Side-chain swaps in a minibinder against a Ktedonobacteria endonuclease-like protein

The surface covered by this binder was a patch of helix, strand and loop where aromatic side chains lay beside glutamates and accessible backbone groups. It belonged to a restriction endonuclease type II-like domain-containing protein from Ktedonobacteria, and the 70-residue minibinder met it with two helices. All structures and changes in binding described here were computed, and none was measured.

The target sequence, possibly one domain of the protein: MSTAPFTPPTSYIEDRFFSFWQKHDIPYQLIRQYQIGPYYADFAHPESHVVIEIDGKAYHSTPEQVARDQRRQDQLEQWGWTVIRFIGSQVYRDPVRTIYRARNTIERQLYI

The starting binder: MKKKKRTEEERKELRKEAKRFIRRIRKAFRKFVRELAKEIPDKKEREKVKIELWQEYVKFVPIVMAEVLA

Computed backbone of the complex, before any changes:
């Protein structure tokens, strides 16, 4: 068995979000590390075309990183995805709020 | 020298039309997946098939957008 990558493919904060999603019996199945074109979304609900991104570095990002993240989001939105983004501290401090905001986004997209 | 083809306003309109088209396909595909899932009695197999179908749908979206905007 090969050694794990130098960083895990999912962060602790992503695991926390997903754990709360499952515990609260939200009826929409999220797929982790979902490939959309050249991008891998942290979570996706393809039926509603919702992508959920958990950004662990938002308040320390360089201008280049901000621009790259914006181009990625623009491309996903051009392909019809709705992208909802959370900062890691939001997920850590109040995970229940973040999962219900994402659930509400999914429900809105399903009924448009 | 750049060729003068579509204006930026025309490109915006094409993107809006493409998004609307994708949304209609998504709604039809969702109905198809739900009807197909009814034919699969085993819950584990049903969810696996649904995931696989949505993965194929998602691969389709960039291809359509590239064709529309080409």
């Amino acid at each position: 068995m090969s050694t794990a990558p130098f960083t895990p493919p999912t962060s602790y904060i992503e695991d926390r979000f997903f754990s709360f999603w499952q515990k609260h019996d939200i009826p929409y199945q999220l797929i982790r590390q979902y490939q959309i074109g050249p991008y891998y979304a942290d979570f996706a609900h393809p039926e509603s075309h919702v992508v959920i991104e958990i950004d662990g570095k938002a308040y320390h990002s360089t201008p280049e990183q901000v621009a790259r993240d914006q181009r990625r989001q623009d491309q996903l939105e051009q392909w019809g995805w709705t992208v909802i983004r959370f900062i890691g501290s939001q997920v850590y401090r109040d995970p229940v709020r973040t999962i219900y905001r994402a659930r509400n986004t999914i429900e809105r997209q399903l009924y448009i | 020298m750049k060729k003068k083809k579509r204006t930026e306003e025309e490109r915006k309109e094409l993107r809006k039309e493409a998004k609307r088209f994708i949304r209609r396909i998504r709604k039809a595909f969702r109905k198809f997946v739900r009807e197909l899932a009814k034919e699969i009695p085993d819950k584990k197999e049903r969810e696996k098939v649904k995931i696989e179908l949505w993965q194929e749908y998602v691969k389709f979206v960039p291809i359509v957008m590239a064709e529309v905007l080409a």

In the starting model, binder helix 1 presented arginines and lysines to the target around Glu47, Gln78 and the C-terminus. Helix 2 laid mostly hydrophobic side chains against target residues that included Tyr34, Pro46, Trp79 and Trp81. A script chose the swaps, and each trial was built on and compared with the best design so far, called the template.

Trial 1, p.Trp54Lys, gave a large predicted loss. Binder Trp54, on helix 2, had rested against target Pro46 and Glu47 and made a backbone hydrogen bond to target Tyr34. The lysine variant could not be placed reliably. A positive charge near a glutamate might look attractive, but a thin, flexible chain probably could not replace the broad face of an indole.

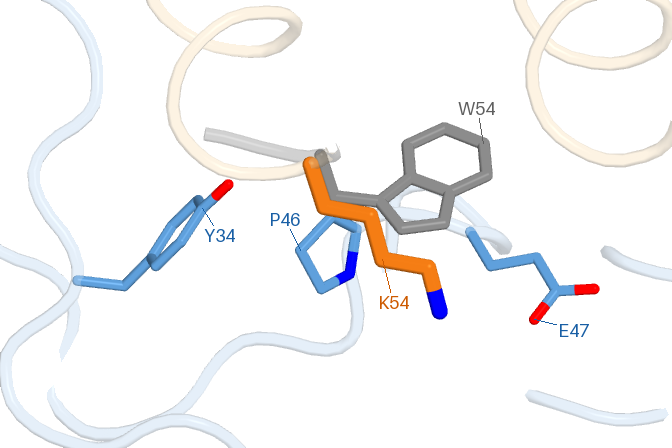
The p.Trp54Lys variant laid onto the earlier pose, with the old side chain gray, the new one orange, and target Tyr34, Pro46 and Glu47 blue. In every panel, a dashed line is a polar contact in that particular model; the text follows the consensus of the predictions, so the two can differ.

In trial 2, p.Trp54His scored below the template. No dependable pose emerged to show what became of the contacts with target Tyr34, Pro46 and Glu47. Histidine kept a flat ring, which may be why it cost less than lysine, but that ring was smaller and more polar than tryptophan's.

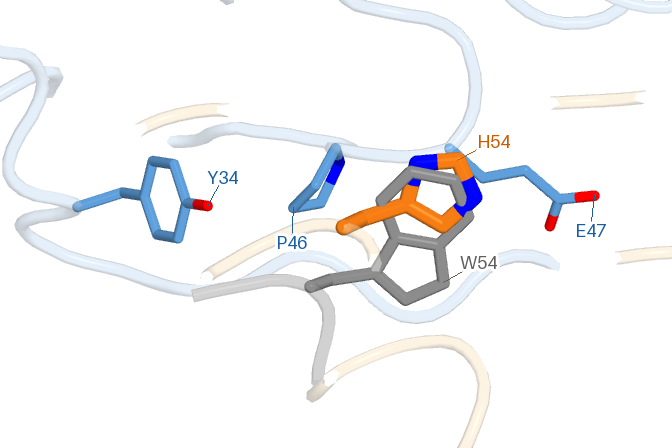
The p.Trp54His swap beside target Tyr34, Pro46 and Glu47.

Trial 3, p.Trp54Val, was predicted to weaken binding. The binder's placement was again uncertain. Hydrophobic character alone was apparently not enough, perhaps because valine was too short to cover target Pro46 and Glu47 as tryptophan had.

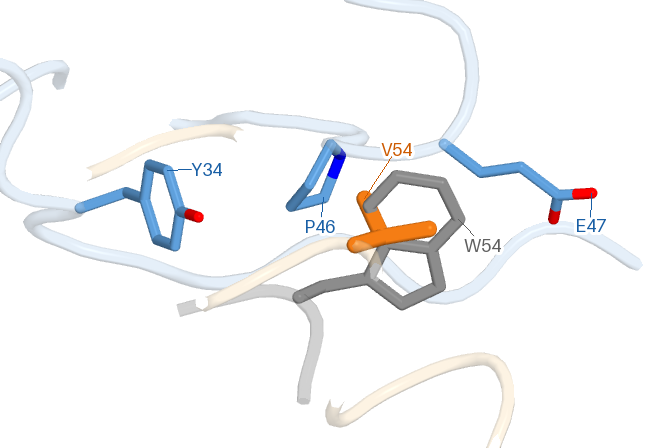
Target Tyr34, Pro46 and Glu47 around p.Trp54Val.

With p.Arg26Pro in trial 4, the modelled interface deteriorated sharply. Binder Arg26, on helix 1, had hydrogen-bonded to the backbone of target Glu47 and leaned on Ser48 and His49, whereas the variant had no trustworthy pose. Proline cannot donate such a bond and tends to break helices, so it plausibly harmed both the contact and its support.

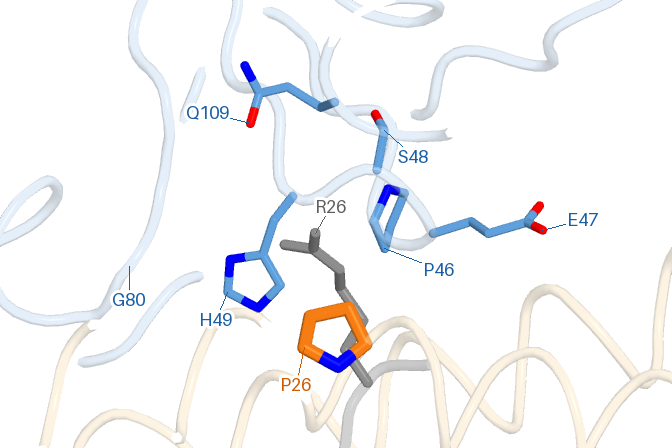
The p.Arg26Pro swap with nearby target residues, including Glu47, Ser48 and His49.

Trial 5, p.Pro62Phe, brought a predicted gain. Binder Pro62, on helix 2, had touched only target Trp79, while phenylalanine also reached Ile36 and Gly37. The larger ring probably covered more nonpolar surface, and removing a proline may have steadied the helix. The gain came although binder Trp54 and Tyr57 lost their hydrogen bonds to the target and binder Arg26 left target His49. This variant became the template.

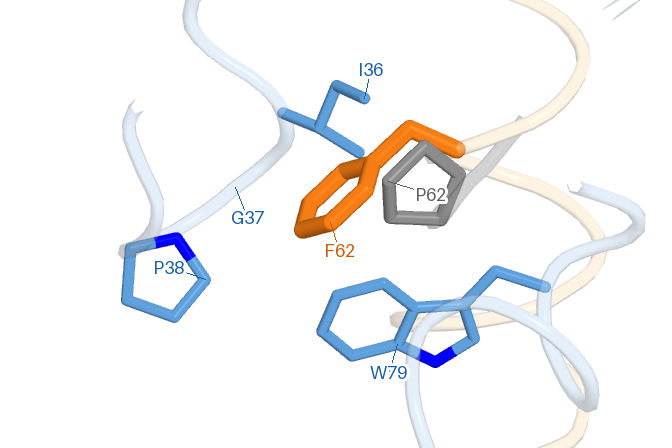
The p.Pro62Phe swap among target Ile36, Gly37, Pro38 and Trp79.

Trial 6 combined p.Lys27Glu + p.Val58Arg + p.Met65Ile and scored far below the template. Binder Lys27 had only grazed target Ile112, but Val58 had sat against target Tyr34 and Trp81, and Met65 against target Trp79. No reliable arrangement was found for the variant. Crowding a long, charged arginine into the valine's site was a plausible cause, though the three effects could not be separated.

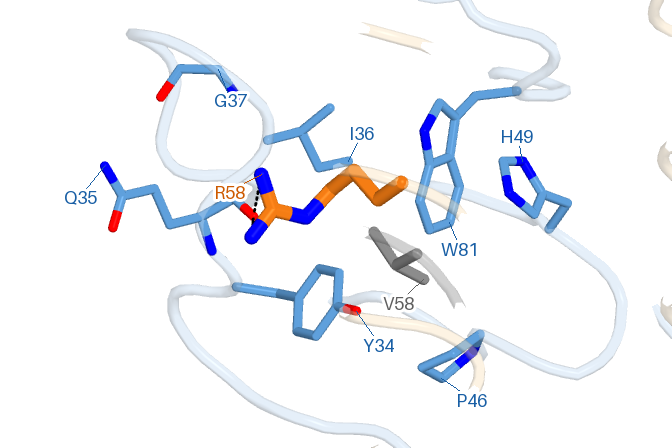
The p.Val58Arg swap with target residues including Tyr34, Ile36 and Trp81.

In trial 7, p.Arg26His improved the modelled interface. The template's arginine had been hydrogen-bonded to the backbone of target Ser48. Histidine instead bonded to the backbone of target Pro46 and Glu47 and lay against Ser48 and His49, suggesting that a compact polar ring suited this stretch. Elsewhere, binder Arg15 gained a backbone hydrogen bond to target Gln78, and binder Ile22 and Val58 met target Trp79 and Ile36, respectively. Binder Lys19 lost its bond to the target Glu77 backbone, and binder Arg30 its salt bridge with target Glu47. His26 was carried forward with Phe62.

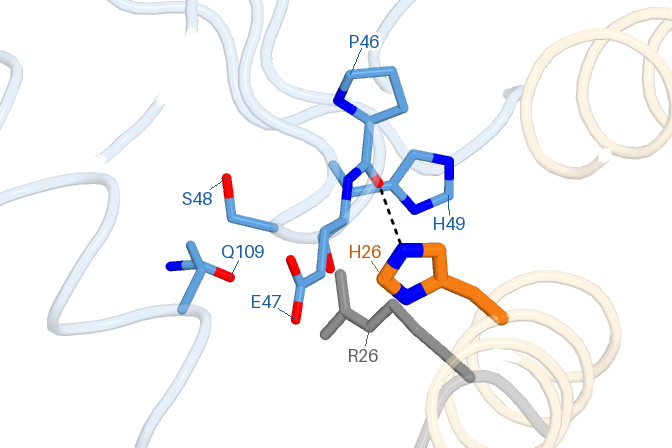
The p.Arg26His swap near target Pro46, Glu47, Ser48 and His49.

Trial 8, p.Arg15Val, was predicted to weaken binding greatly. Binder Arg15, on helix 1, had both packed against and hydrogen-bonded to target Gln78, whereas valine kept no lasting contact. Binder Ile22, Tyr57 and Val58 also lost packing, so the shorter side chain may have loosened the interface beyond its own site.

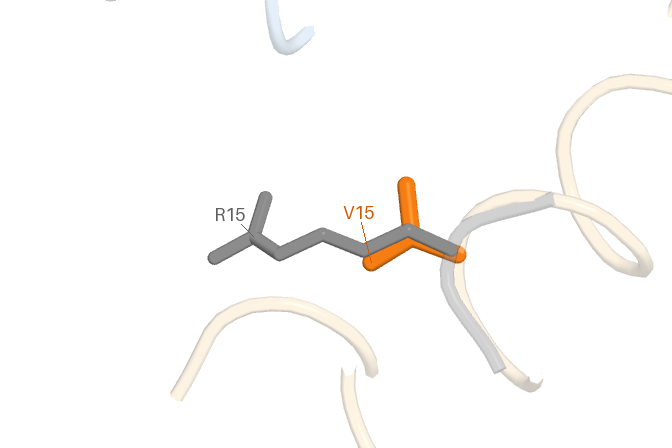
The p.Arg15Val swap, with the old binder laid onto the new pose and no target residue close enough to draw.

Trial 9, p.Val58Asn, produced a predicted loss. Valine on binder helix 2 had contacted target Tyr34, Ile36 and Trp81, and asparagine retained only Tyr34. A polar amide seemed a poor match for this hydrophobic cluster, even though binder Trp54 recovered its backbone hydrogen bond to target Tyr34.

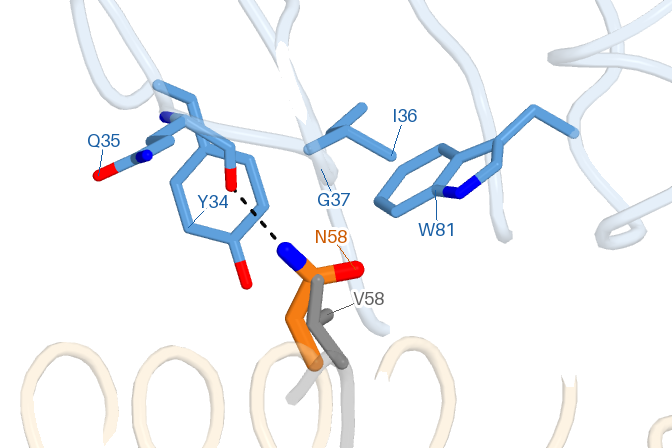
The p.Val58Asn swap and its target neighbours, including Tyr34, Ile36 and Trp81.

The charge reversal p.Lys19Glu, in trial 10, scored below the template. Lysine on binder helix 1 had merely brushed target Glu77 and Gln78. Glutamate settled against Gln78, but binder Arg15 lost its hydrogen bond to that residue and binder Ile22 left target Trp79. Repulsion from target Glu77 may have contributed.

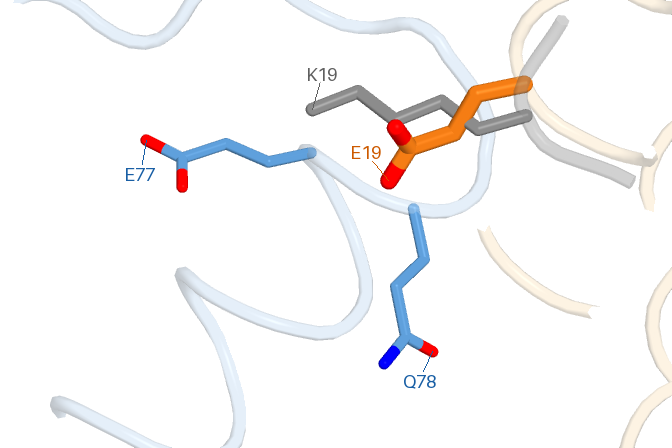
Target Glu77 and Gln78 beside p.Lys19Glu.

Trial 11, p.Arg15Ser + p.Trp54Val + p.Met65Tyr, led to a large predicted loss. In the template, binder Arg15 had engaged target Gln78, Trp54 had covered target Pro46 and Glu47, and Met65 had touched target Gln78 and Trp79. The variant's pose was unresolved. Val54 had already been unfavorable alone, and the steeper drop here suggested further harm from one or both of its companions.

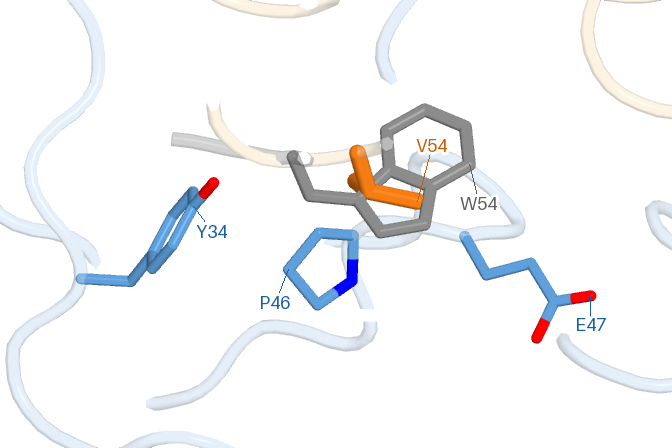
The p.Trp54Val swap from this combination, with target Tyr34, Pro46 and Glu47.

After p.Met65Arg in trial 12, the modelled interface deteriorated severely. Methionine on binder helix 2 had lain against target Gln78 and Trp79, and with arginine the binder found no convincing position. Arginine can stack on tryptophan, but this site seemed to prefer a pliable, uncharged side chain.

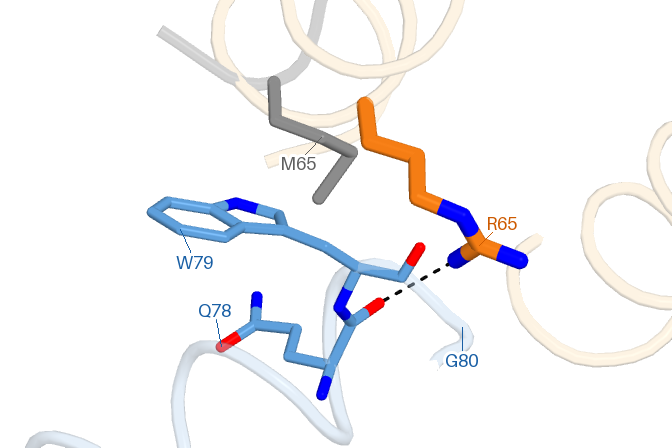
The p.Met65Arg swap next to target Gln78, Trp79 and Gly80.

In trial 13, p.His26Leu scored far below the template. Histidine's hydrogen bonds to the backbone of target Pro46 and Glu47 vanished, and leucine only skimmed target Glu47 and His49. Binder Arg15 lost its hydrogen bond, while binder Ile22 and Leu69 came away from target Trp79 and Gln78, respectively. Leucine's lack of any polar group was a likely reason.

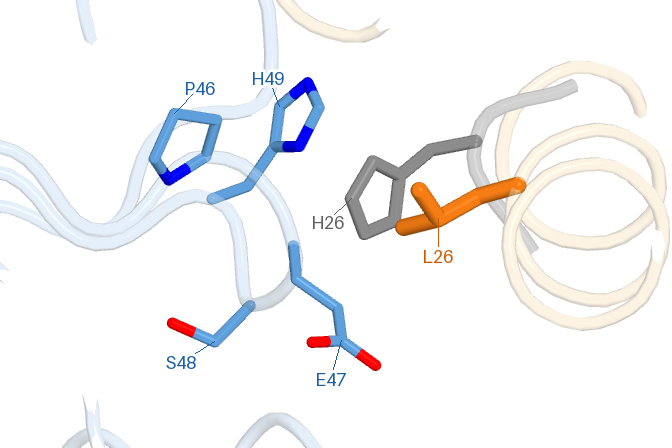
Target Pro46, Glu47, Ser48 and His49 around p.His26Leu.

Trial 14, p.Arg15Phe, was predicted to weaken binding. Phenylalanine made only glancing contact with target Gln78, where arginine had packed and hydrogen-bonded, and binder Ile22, Tyr57 and Leu69 lost packing too. The penalty was smaller than with valine, possibly because the ring preserved some reach.

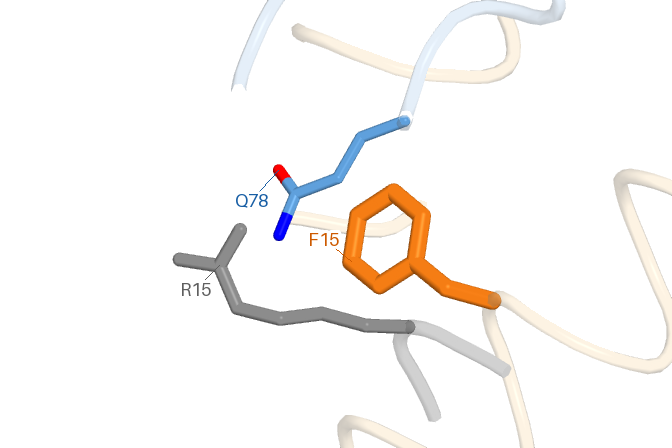
The p.Arg15Phe swap beside target Gln78.

For p.His26Phe, in trial 15, the result was a predicted loss. Phenylalanine lay against target Glu47, Ser48 and His49 but lacked histidine's bonds to the target backbone. Binder Trp54 regained its bond to target Tyr34, while binder Ile22 and Arg30 left target Trp79 and Leu110, respectively. Retained packing could explain why phenylalanine fared better than leucine, and the missing hydrogen bonds why it trailed histidine.

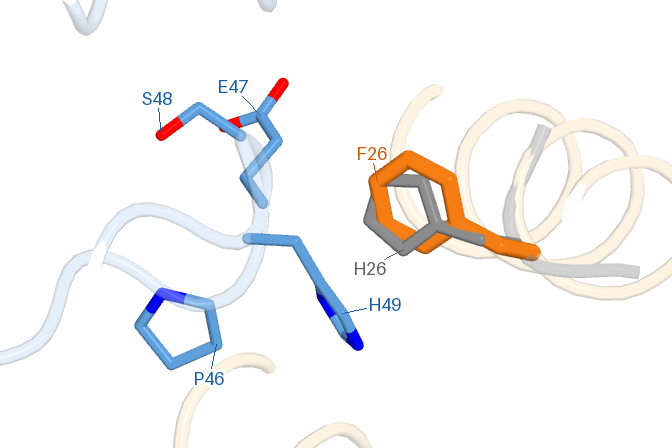
The p.His26Phe swap with target Pro46, Glu47, Ser48 and His49.

Trial 16, p.Leu69Gln, scored below the template. Near the end of binder helix 2, leucine's packing against target Gln78 gave way to a hydrogen bond with target Trp79, and binder Arg30 recovered its salt bridge with target Glu47. These contacts did not readily explain the loss.

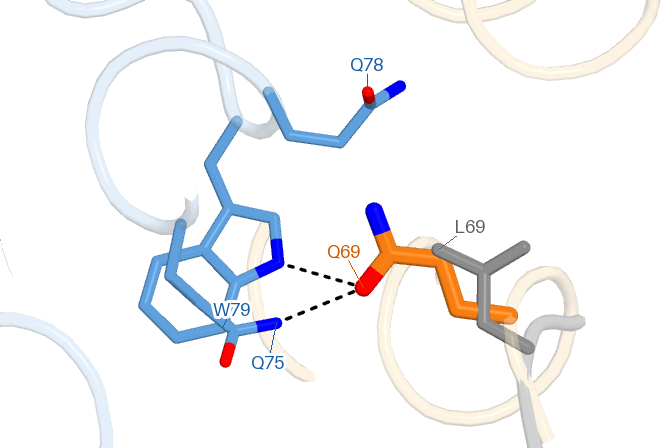
The p.Leu69Gln swap near target Gln75, Gln78 and Trp79.

Trial 17, p.Arg15Tyr + p.Arg23Lys + p.His26Lys, was predicted to strengthen binding. Binder Tyr15 packed against target Gln78, as arginine had, and hydrogen-bonded to its backbone. Binder Lys26 kept a bond to the backbone of target Glu47 but gave up histidine's other contacts, and position 23 had no stable partner before or after. The binder also shifted. Its Gln55 reached target Ile31 and Pro46, its Arg30 traded packing against target Glu47 and Leu110 for a salt bridge with Glu47, and its Ile22 left target Trp79. Tyrosine's hydroxyl and lysine's amine may have supplied the hydrogen bonding that phenylalanine lacked at either site, but no single swap could be credited. All three entered the template.

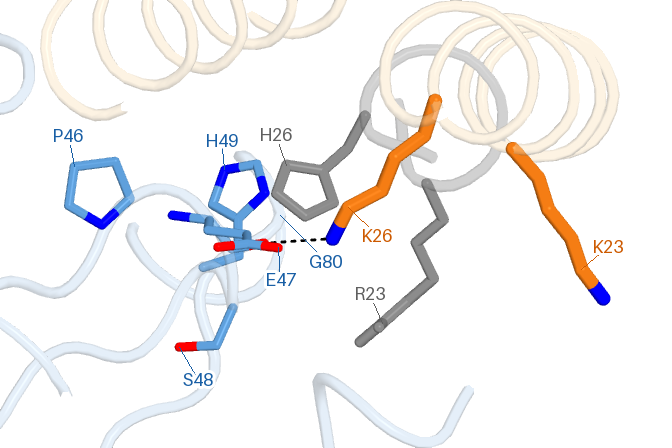
The p.His26Lys + p.Arg23Lys swaps with target Pro46, Glu47, Ser48, His49 and Gly80.

Trial 18, p.Trp54Arg + p.Gln55Phe + p.Tyr57Asp, gave a large predicted loss. Binder Trp54 had covered target Pro46 and Glu47, Gln55 had fitted against target Ile31, Tyr34 and Pro46, and Tyr57 had scarcely reached target His49. The variant could not be positioned with any certainty. Removing the tryptophan was a reasonable suspect given the earlier single swaps, though the other two changes were never tested alone.

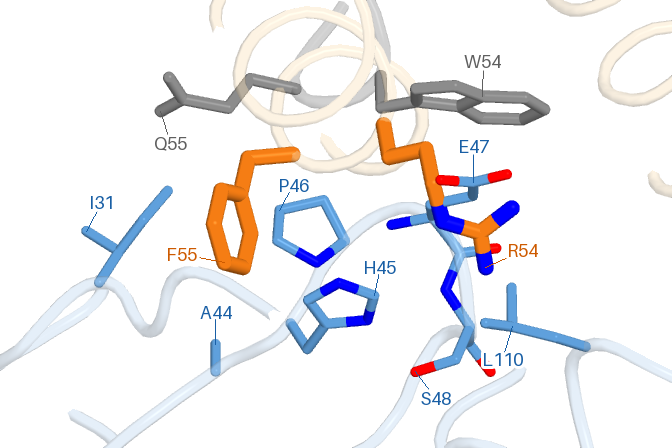
The p.Gln55Phe + p.Trp54Arg swaps laid onto the earlier pose, with target residues including Ile31, Pro46 and Glu47.

With p.Val58Asp in trial 19, the modelled interface deteriorated. Valine had nestled among target Tyr34, Pro46, His49 and Trp81, whereas aspartate touched and hydrogen-bonded to His49 alone. Binder Tyr15 and Lys26 lost their bonds to the target backbone, although Lys26 now met target His49. The salt bridge with target Glu47 passed from binder Arg30 to Arg34, and Arg30 bonded to that glutamate's backbone instead. As with asparagine, polar contacts apparently did not repay the lost hydrophobic packing.

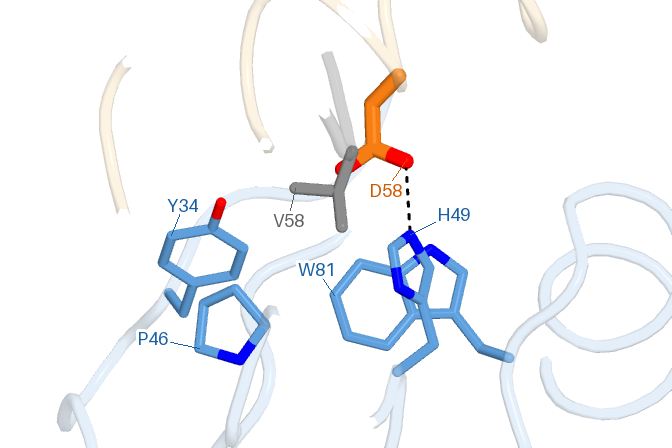
The p.Val58Asp swap among target Tyr34, Pro46, His49 and Trp81.

The best design overall was the template from trial 17, carrying p.Arg15Tyr + p.Arg23Lys + p.Arg26Lys + p.Pro62Phe relative to the start. It scored far above the starting binder, and its interface was predicted with confidence.

Its sequence: MKKKKRTEEERKELYKEAKRFIKRIKKAFRKFVRELAKEIPDKKEREKVKIELWQEYVKFVFIVMAEVLA

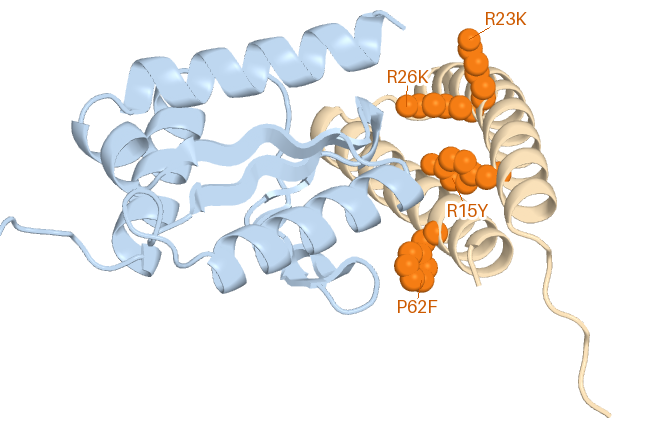
The whole final complex, with the target pale blue, the binder pale orange and the side chains that differ from the start as orange spheres.

Against this target, the predictions favored a largely hydrophobic face on binder helix 2. That meant tryptophan at 54 over target Pro46 and Glu47, a small nonpolar valine at 58 beside target Tyr34 and Trp81, and phenylalanine at 62 with methionine at 65 against target Trp79. Binder Leu69 extended this face to target Gln78, binder Ile51 and Gln55 extended it to target Ile31, and binder Val61 met target His49.

On helix 1, they favored side chains able to reach the target and form hydrogen bonds: tyrosine or arginine at 15 for target Gln78, and histidine or lysine at 26 for the backbone around target Glu47, with binder Arg30 nearby to pair with that glutamate. The support for Tyr15 and Lys26 came only from a combined trial. The predictions argued against replacing binder Trp54 or Leu69 with any residue tried, and against proline at 26 or 62, purely nonpolar residues at 15 or 26, polar or charged residues at 58, arginine at 65 and glutamate at 19.